Shaping a minibinder against a Hyphomonas DUF2267 protein

A tryptophan on a loop, set beside a largely helical surface, was the landmark of the binding site on this target, a DUF2267 domain-containing protein from Hyphomonas. The starting design was an 89-residue minibinder. All structures and binding outcomes described here were computed, and none was measured.

Target sequence: MPVPPEYLRVGEFFTDFLLRVKAECMLTSRHQAYTCMQAVITVFRRRLTPEQVIRFVQILPPVVGTILVDGWSPEEFTTKWGSREDLTAEVRRFRHDHNLSTGSTITDVARAIRGTIGDEVLDTFLSDLSPDAQAYWRI

Starting binder sequence: SKRDRAILRRAMQVLLARFIRGGVLDEEAFGLLVKPFRSLLRGFGFSVKPEDVKEFVIDLVEELIEKDPFSDESKEYARAVLRRVEESS

Predicted starting complex, target first:
């Protein structure tokens, strides 16, 4: 008998999310999916105020929220937006020797996150952020 | 700084509330919080021992259980998990 959604363990939900990331990014393992997803959300985090990071945590799946703040320092907010090409290069440099991200990885992860938390939830959070922040998650 | 400490505490409260609301808090979920909380404390300039992080997380869970509108069943389950975690130290 399948467990009702309200009783799903946090680890099982995170595993399902990683499988979605793996599929969207066309990767071969959940470890690869973890690193690509971490890269995408970390690059985004660097452009957020501390208050905005906290608001983002509130809409992310629980374990994803912990990954978002891994290594987080309040001094990061000075990072400026760049072109899509610049942001993609930054994602690909994240833990370079463990990261199989590609030119499409930001969009692929955006599809996975949107598929997990819903477009309305994400777009409501983004609605009072900059045009660059909104564009980051556009699919 | 006072602002940094307020931001840190708020981030930890929000993360913990997401675990409680996103699913039933259990020993697995509690264990998943220790490492990220330690990382968060380090990122904000605090040097902490693992056992101090565990005690801090326990205190914060107890605070959130009392303040947030969780079901009585979820509160009772979370308290039972905390009791087991405290006894295993």
């Amino acid at each position: 008998m399948p467990v009702p959604p309200e009783y799903l363990r946090v680890g099982e939900f995170f595993t399902d999310f990683l499988l979605r990331v793996k599929a969207e990014c066309m990767l071969t393992s959940r470890h690869q999916a973890y690193t690509c997803m971490q890269a995408v959300i970390t690059v985004f985090r660097r452009r957020l105020t501390p208050e905005q990071v906290i608001r983002f945590v509130q809409i992310l799946p629980p374990v994803v929220g912990t990954i978002l703040v891994d290594g987080w320092s309040p001094e990061e907010f000075t990072t400026k937006w760049g072109s899509r090409e610049d942001l993609t290069a930054e994602v690909r440099r994240f833990r370079h020797d463990h990261n199989l991200s590609t030119g499409s990885t930001i969009t692929d992860v955006a599809r996975a996150i949107r598929g997990t938390i819903g477009d309305e939830v994400l777009d409501t959070f983004l609605s009072d952020l900059s045009p660059d922040a909104q564009a980051y998650w556009r699919i | 700084s006072k602002r940094d400490r307020a931001i840190l505490r708020r981030a930890m409260q929000v993360l913990l509330a997401r675990f409680i609301r996103g699913g039933v808090l259990d020993e697995e979920a509690f264990g998943l919080l220790v490492k990220p909380f330690r990382s968060l404390l380090r990122g904000f300039g605090f040097s902490v021992k693992p056992e101090d992080v565990k005690e801090f997380v326990i205190d914060l869970v107890e605070e959130l259980i009392e303040k947030d509108p969780f079901s009585d069943e979820s509160k009772e389950y979370a308290r039972a998990v905390l009791r087991r975690v405290e006894e295993s130290s």

In the starting model, the binder's Ile7, Leu40 and Phe44 gathered around that tryptophan, the target's Trp72. The binder's first helix ran past target residues Ile54, Val57 and Gln58 toward Pro62, while its second helix crossed Thr66, Val69 and Asp70. Each trial mutated the binder and was compared with the reference, meaning the best design up to that point.

Trial 1, Arg18Ala, made for a binder of essentially unchanged predicted affinity. Arg18, in the first helix, had leaned on the target's Gln58 and donated hydrogen bonds to the backbone of Gln58 and Leu60. Alanine only grazed the target's Pro62, and the binder's Phe19 lost contact with target Val10. Exposed hydrogen bonds compete with water, which may explain why these could be given up so cheaply. The starting design remained the reference.

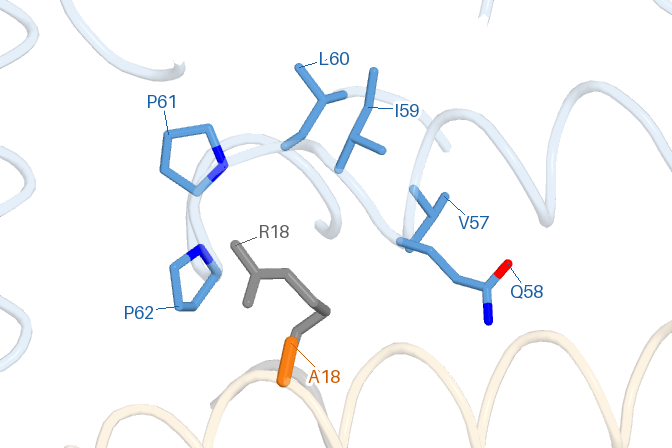
Arg18Ala near Gln58, Leu60 and Pro62, with the old side chain in gray, the new one in orange and target residues in blue. Dashes in these pictures mark polar contacts in a single prediction; the text follows the consensus of the predictions, so the two can differ.

Trial 2, Leu15Gln, brought a steep decline in predicted affinity. Leu15, also in the first helix, had rested against the target's Val57, Gly65 and Thr66. With glutamine, the complex could not be modelled reliably, so no new contacts could be assigned. The likely difficulty was that a polar amide would have to shed water to enter a mostly nonpolar patch. Leucine was retained.

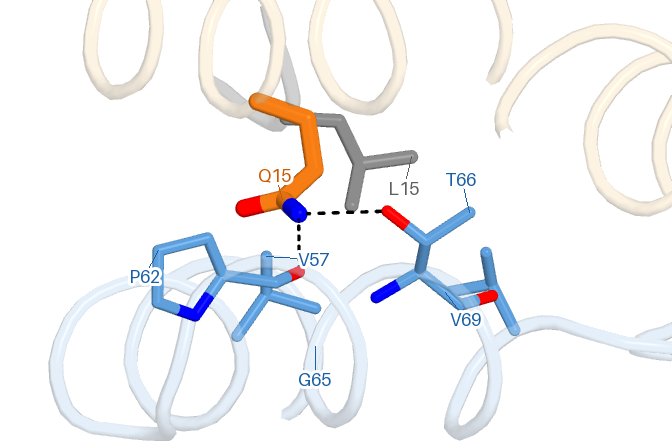
Leu15Gln with target residues Val57, Gly65, Thr66 and Val69.

In trial 3, the computed consequence of Val14Ala was a gain in complex formation. Valine had touched the target's Ile54, Val57 and Gln58 from the first helix, and alanine kept Val57 and Gln58. The salt bridge to target Glu51 passed from the binder's Arg3 to Arg10, and Arg18 lost its hydrogen bond to the Gln58 backbone. Farther along, binder residues Val24 and Glu28 reached the target's Pro62 and Val10, respectively. These scattered changes suggested that a smaller side chain let the binder settle differently. The variant became the reference.

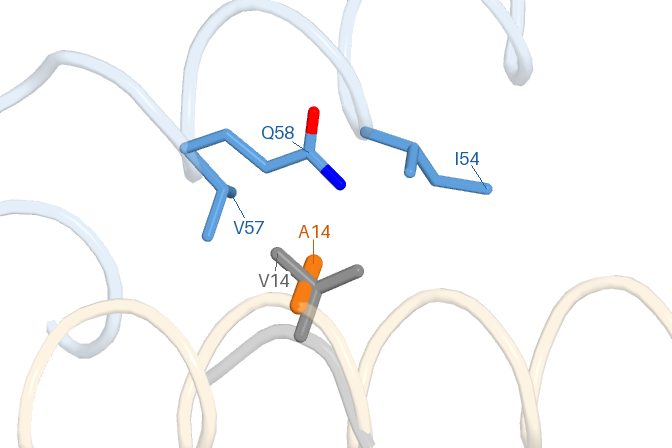
Val14Ala opposite target residues Ile54, Val57 and Gln58.

The Ala14Arg mutation of trial 4 compromised predicted affinity. Arginine lay against the target's Ile54 and Gln58 but gave up Val57. The binder's Ala11 touched Ile54 and Arg18 recovered its bond to the Gln58 backbone, yet Phe19 and Glu28 both lost target Val10. Since valine and arginine each fared worse than alanine, this position appeared to have little room for bulk. Ala14 stayed.

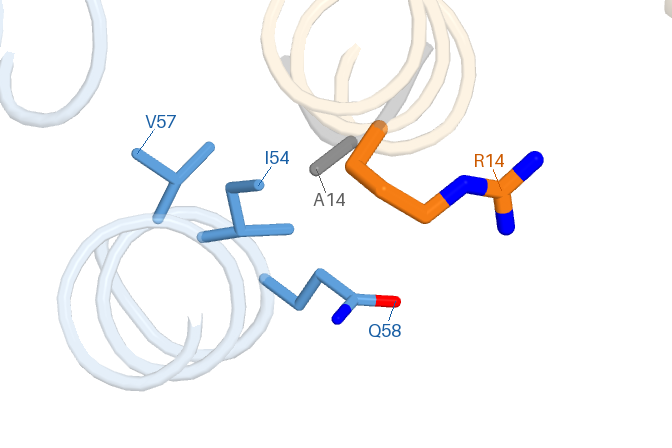
Ala14Arg beside the target's Ile54, Val57 and Gln58.

In silico, the affinity of the Asp4Tyr variant in trial 5 improved over the reference. Near the start of the first helix, both the old and new side chains met the target's Pro74. An aromatic ring offers proline a broad, flat surface, probably a better match than a carboxylate. Elsewhere, the binder's Glu28 formed a salt bridge with target Arg9, Leu32 met Glu6 and Phe44 met Ser73, while Pro36 left Thr66. Tyr4 was carried forward.

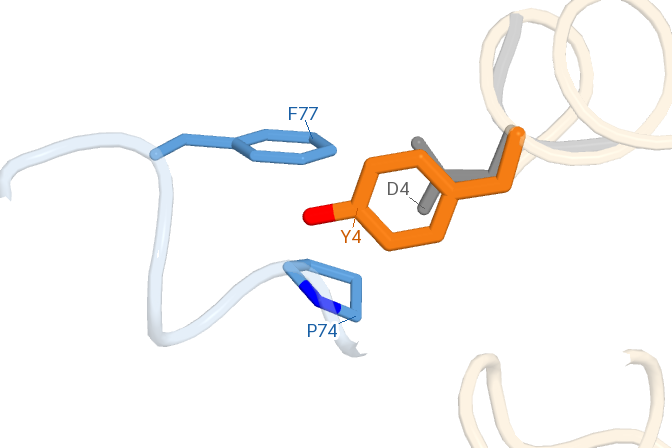
Asp4Tyr near target residues Pro74 and Phe77.

The modelled interaction made by Ile7Leu, in trial 6, kept about the strength of the reference. Either isomer fitted against the target's Pro50 and Trp72 from the first helix, suggesting that nonpolar bulk mattered more here than the position of the branch. The binder's Pro36 returned to target Thr66, and Leu32 lost Glu6. The mutation was not adopted.

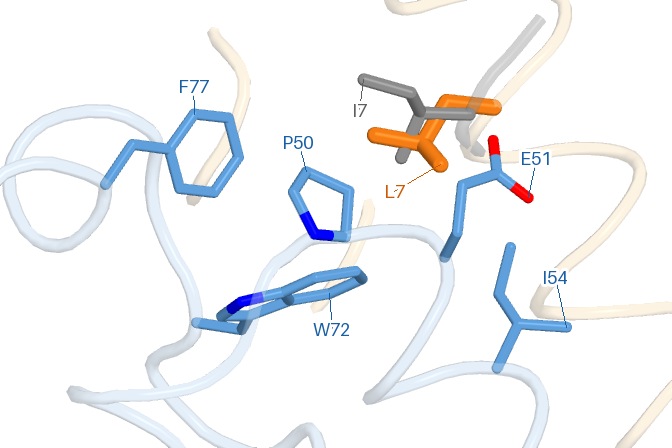
Ile7Leu among the target's Pro50, Ile54, Trp72 and Phe77.

Trial 7, Val24Glu, made for neither a better nor a worse binder in the prediction. This residue sat in the loop between the first two helices, where valine had touched the target's Pro62 and glutamate touched Val10 instead. Once more, binder Pro36 gained Thr66 while Leu32 lost Glu6. A loop at the edge of an interface can often leave a charge in water, which could account for the tolerance. The reference was unchanged.

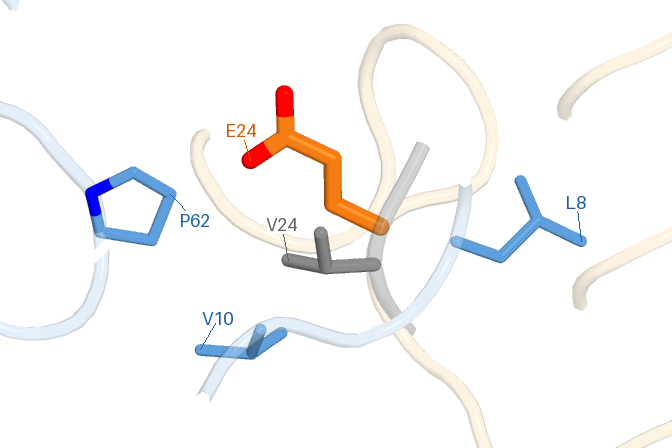
Val24Glu with target residues Leu8, Val10 and Pro62.

Trial 8, Gly31Glu, showed no real departure from the reference in computed affinity. Neither residue at this second-helix position made lasting contact with the target. Binder Pro36 gained Thr66, Leu32 lost Glu6, and Glu28 lost its salt bridge to target Arg9, which suggested that this charge pair was not essential. Glycine was kept.

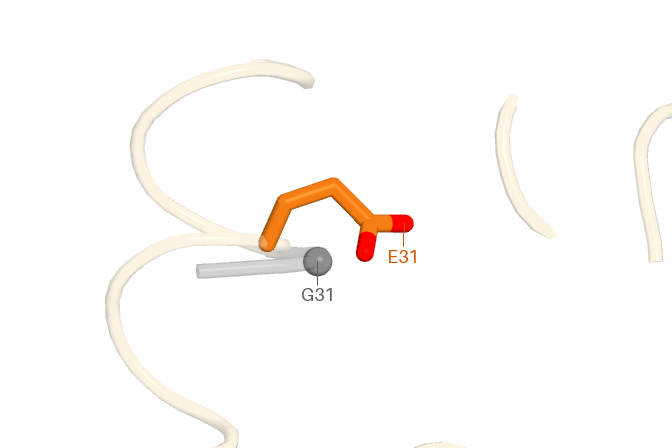
Gly31Glu, with no target residue near enough to be drawn.

In trial 9, Leu15Val produced a predicted gain in complex formation. Valine preserved the contacts with the target's Val57 and Thr66 but no longer reached Gly65. The binder's Pro36 gained Thr66 as Phe19 lost it, and Ala14 lost Gln58, so the contacts alone did not explain the improvement. Read alongside the glutamine result, it suggested that the patch preferred a compact nonpolar side chain. This variant became the reference.

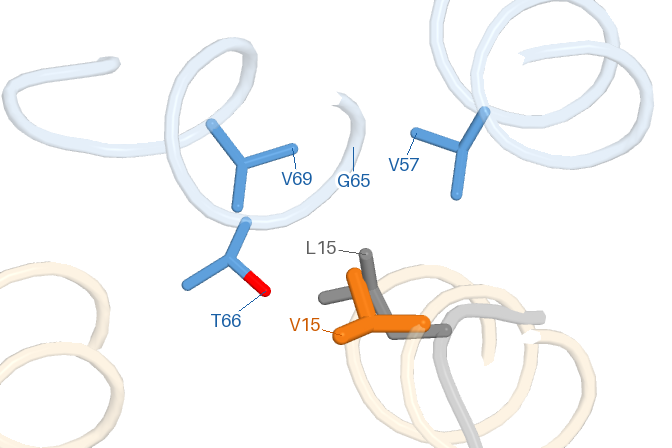
Leu15Val facing target residues Val57, Gly65, Thr66 and Val69.

The Ala11Ser mutation of trial 10 left predicted affinity about where it was. Alanine and serine alike only brushed the target's Ile54 and Trp72 from the first helix, and no other contacts changed. The added hydroxyl found no partner on the target and apparently did no harm. Ala11 remained.

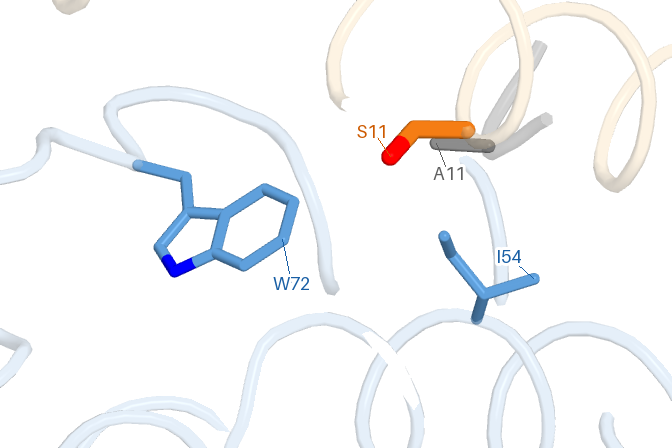
Ala11Ser near the target's Ile54 and Trp72.

In trial 11, the calculated affinity of Val24Arg was on par with the reference. In the current model, the loop valine touched both Val10 and Pro62 of the target, whereas arginine touched only Val10. Both charges had now been tolerated here, as would be expected of a partly exposed position. Arginine was not carried forward.

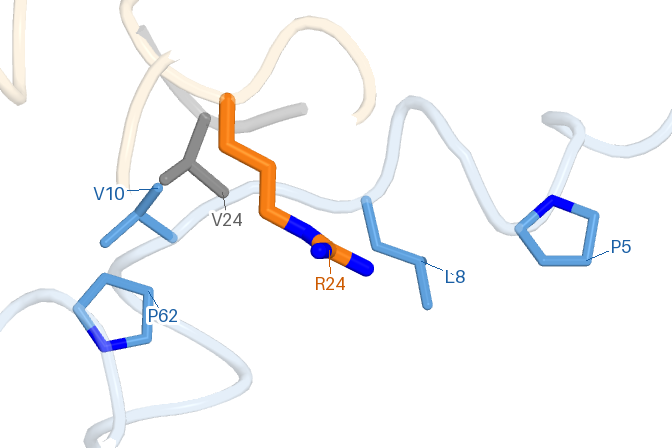
Val24Arg with target residues Pro5, Leu8, Val10 and Pro62.

Trial 12 combined Val24Glu/Tyr77Lys, and the modelled interaction gained strength over the reference. Glu24 exchanged valine's contacts with the target's Val10 and Pro62 for one with Phe13. Binder position 77, in the fourth helix, stayed clear of the target as either tyrosine or lysine. The binder's Glu28 also came to lie along target Arg9, and Leu32 reached Tyr7. Val24Glu had been neutral in an earlier background and Tyr77Lys was never tried alone, so neither could be given the credit. Both entered the reference.

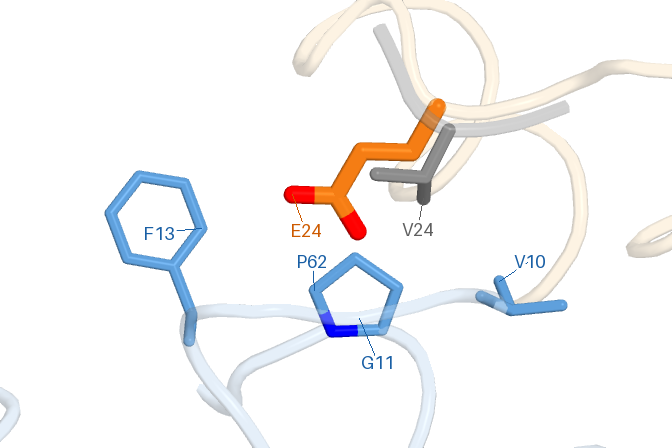
Val24Glu from the Val24Glu/Tyr77Lys variant, near target residues Val10, Phe13 and Pro62.

Trial 13 revisited Ile7Leu, which made for a binder of much the same predicted affinity. Isoleucine now contacted the target's Phe77 as well as Pro50 and Trp72. Leucine let go of Phe77, but the binder's Tyr4 picked it up, perhaps compensating. Ile7 was retained.

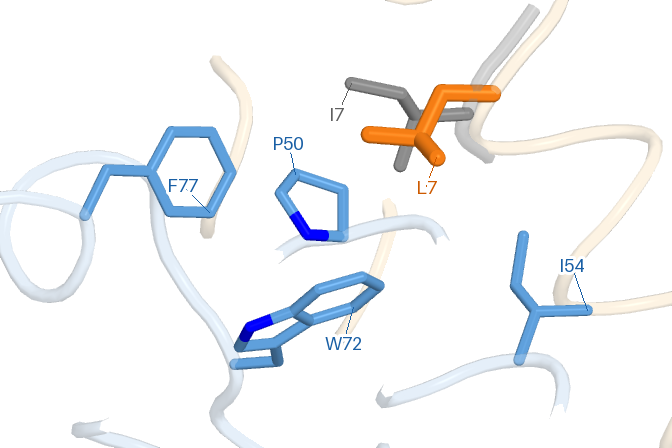
Ile7Leu beside target residues Pro50, Ile54, Trp72 and Phe77.

Trial 14 returned to Gly31Glu and registered no appreciable change in predicted affinity. The position again made no sustained contact with the target, and this time the surrounding contacts were undisturbed. Glutamate generally suits a helix better than glycine, but no benefit to the computed interface emerged. The reference stood.

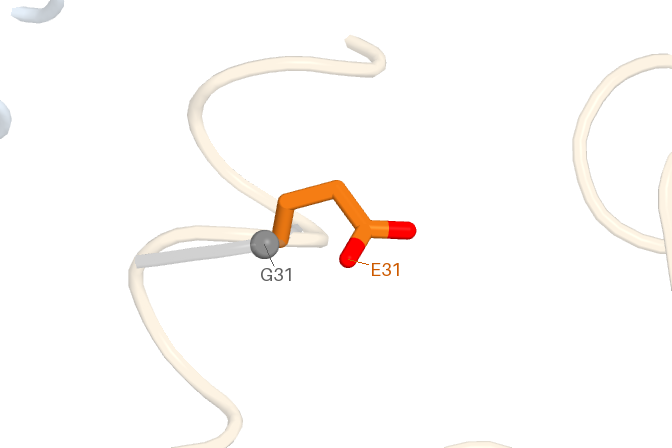
The Gly31Glu substitution, with no target residue within drawing range.

In trial 15, Gly43Tyr led to a predicted loss in complex formation. This second-helix glycine had only skimmed the target's Trp72, Ser73 and Pro74. Tyrosine rested on Pro74 and hydrogen-bonded to Ser73 and Glu75, while binder Tyr4 gained Glu75 and Leu8 gained Trp72 and Pro74. However, the binder's Phe44 lost Trp72, Ile7 lost Phe77, and Ser39 lost its hydrogen bond to Asp70. The large ring seemed to have won its contacts by displacing more valuable ones. Gly43 was kept.

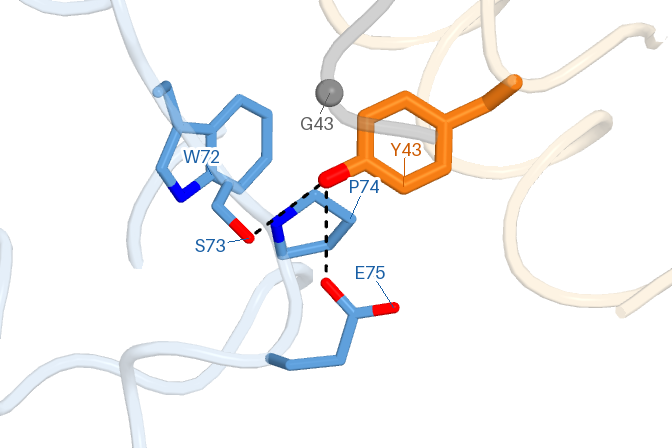
Gly43Tyr near the target's Trp72, Ser73, Pro74 and Glu75, with the old binder superimposed on the new pose.

The Arg18Val mutation of trial 16 severely compromised predicted affinity. Valine still touched the target's Gln58 and Pro62, but could not make arginine's hydrogen bonds to the backbone of Gln58 and Leu60, and binder Ile7 lost target Phe77. Because alanine had been tolerated in the starting design, the missing bonds were not a sufficient explanation. A branched side chain may have fitted poorly here, or the altered binder may have come to depend more on arginine. Arg18 stayed.

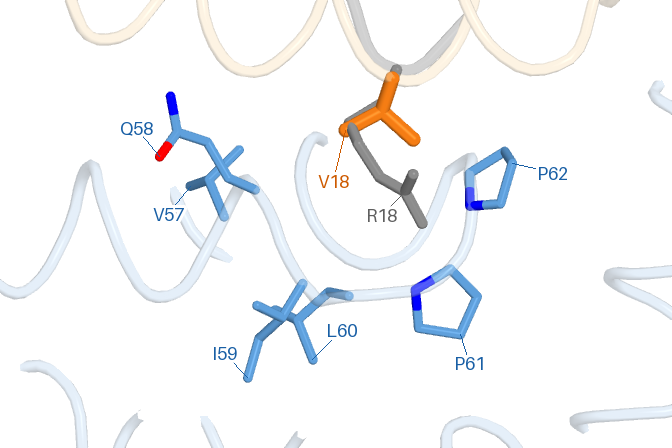
Arg18Val with target residues Gln58, Leu60 and Pro62.

In trial 17, the computed affinity of Leu33Glu/Pro36Gln fell far below the reference. Both second-helix residues had lain against the target's Thr66, and Pro36 had also touched Asp70. No dependable arrangement of the complex emerged for the variant. Replacing nonpolar cover with a charge and an amide was a plausible cause, although the two effects could not be separated. Neither mutation was kept.

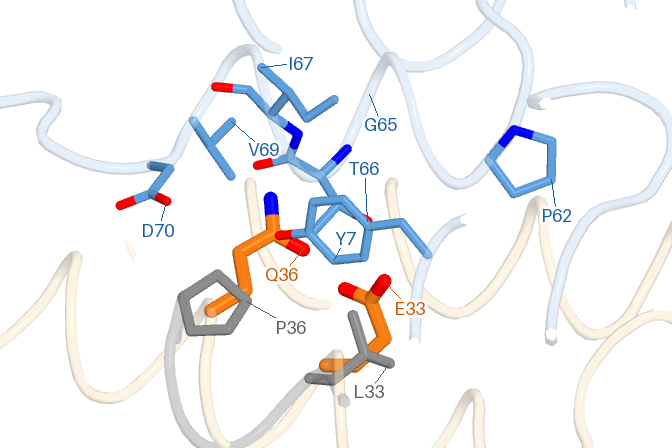
Leu33Glu/Pro36Gln near the target's Tyr7, Thr66 and Asp70, with the variant superimposed on the earlier design's pose.

The best design overall was that of trial 12, carrying Asp4Tyr/Val14Ala/Leu15Val/Val24Glu/Tyr77Lys. Its interface was modelled with confidence, and it was predicted to bind far better than the starting design.

Final binder sequence: SKRYRAILRRAMQAVLARFIRGGELDEEAFGLLVKPFRSLLRGFGFSVKPEDVKEFVIDLVEELIEKDPFSDESKEKARAVLRRVEESS

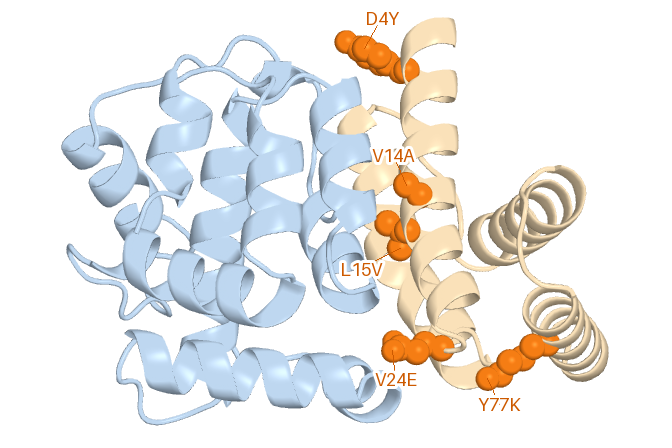
The whole final complex, with the target in pale blue, the binder in pale orange and side chains that differ from the start as orange spheres.

For this target, the predictions favored a close, largely nonpolar fit. On the binder's first helix, that meant tyrosine at position 4 against the target's Pro74, isoleucine or leucine at 7 against Pro50 and Trp72, a small residue at 14 against Val57, and a compact hydrophobic one at 15 against Val57 and Thr66. Binder Leu33 and Pro36 also covered Thr66, while Phe19 met Pro62 and Val63, and Leu40 and Phe44 flanked Trp72, although these three were never varied. Polar support came from binder Arg10 with target Glu51, Glu28 with Arg9, Ser39 with Asp70, and Arg18 with the backbone of Gln58 and Leu60. Binder position 11 accepted serine, and 24 and 31 accepted charge. The predictions argued against bulk at 14 or 43, glutamine at 15, valine at 18, and polar replacements at 33 and 36 together.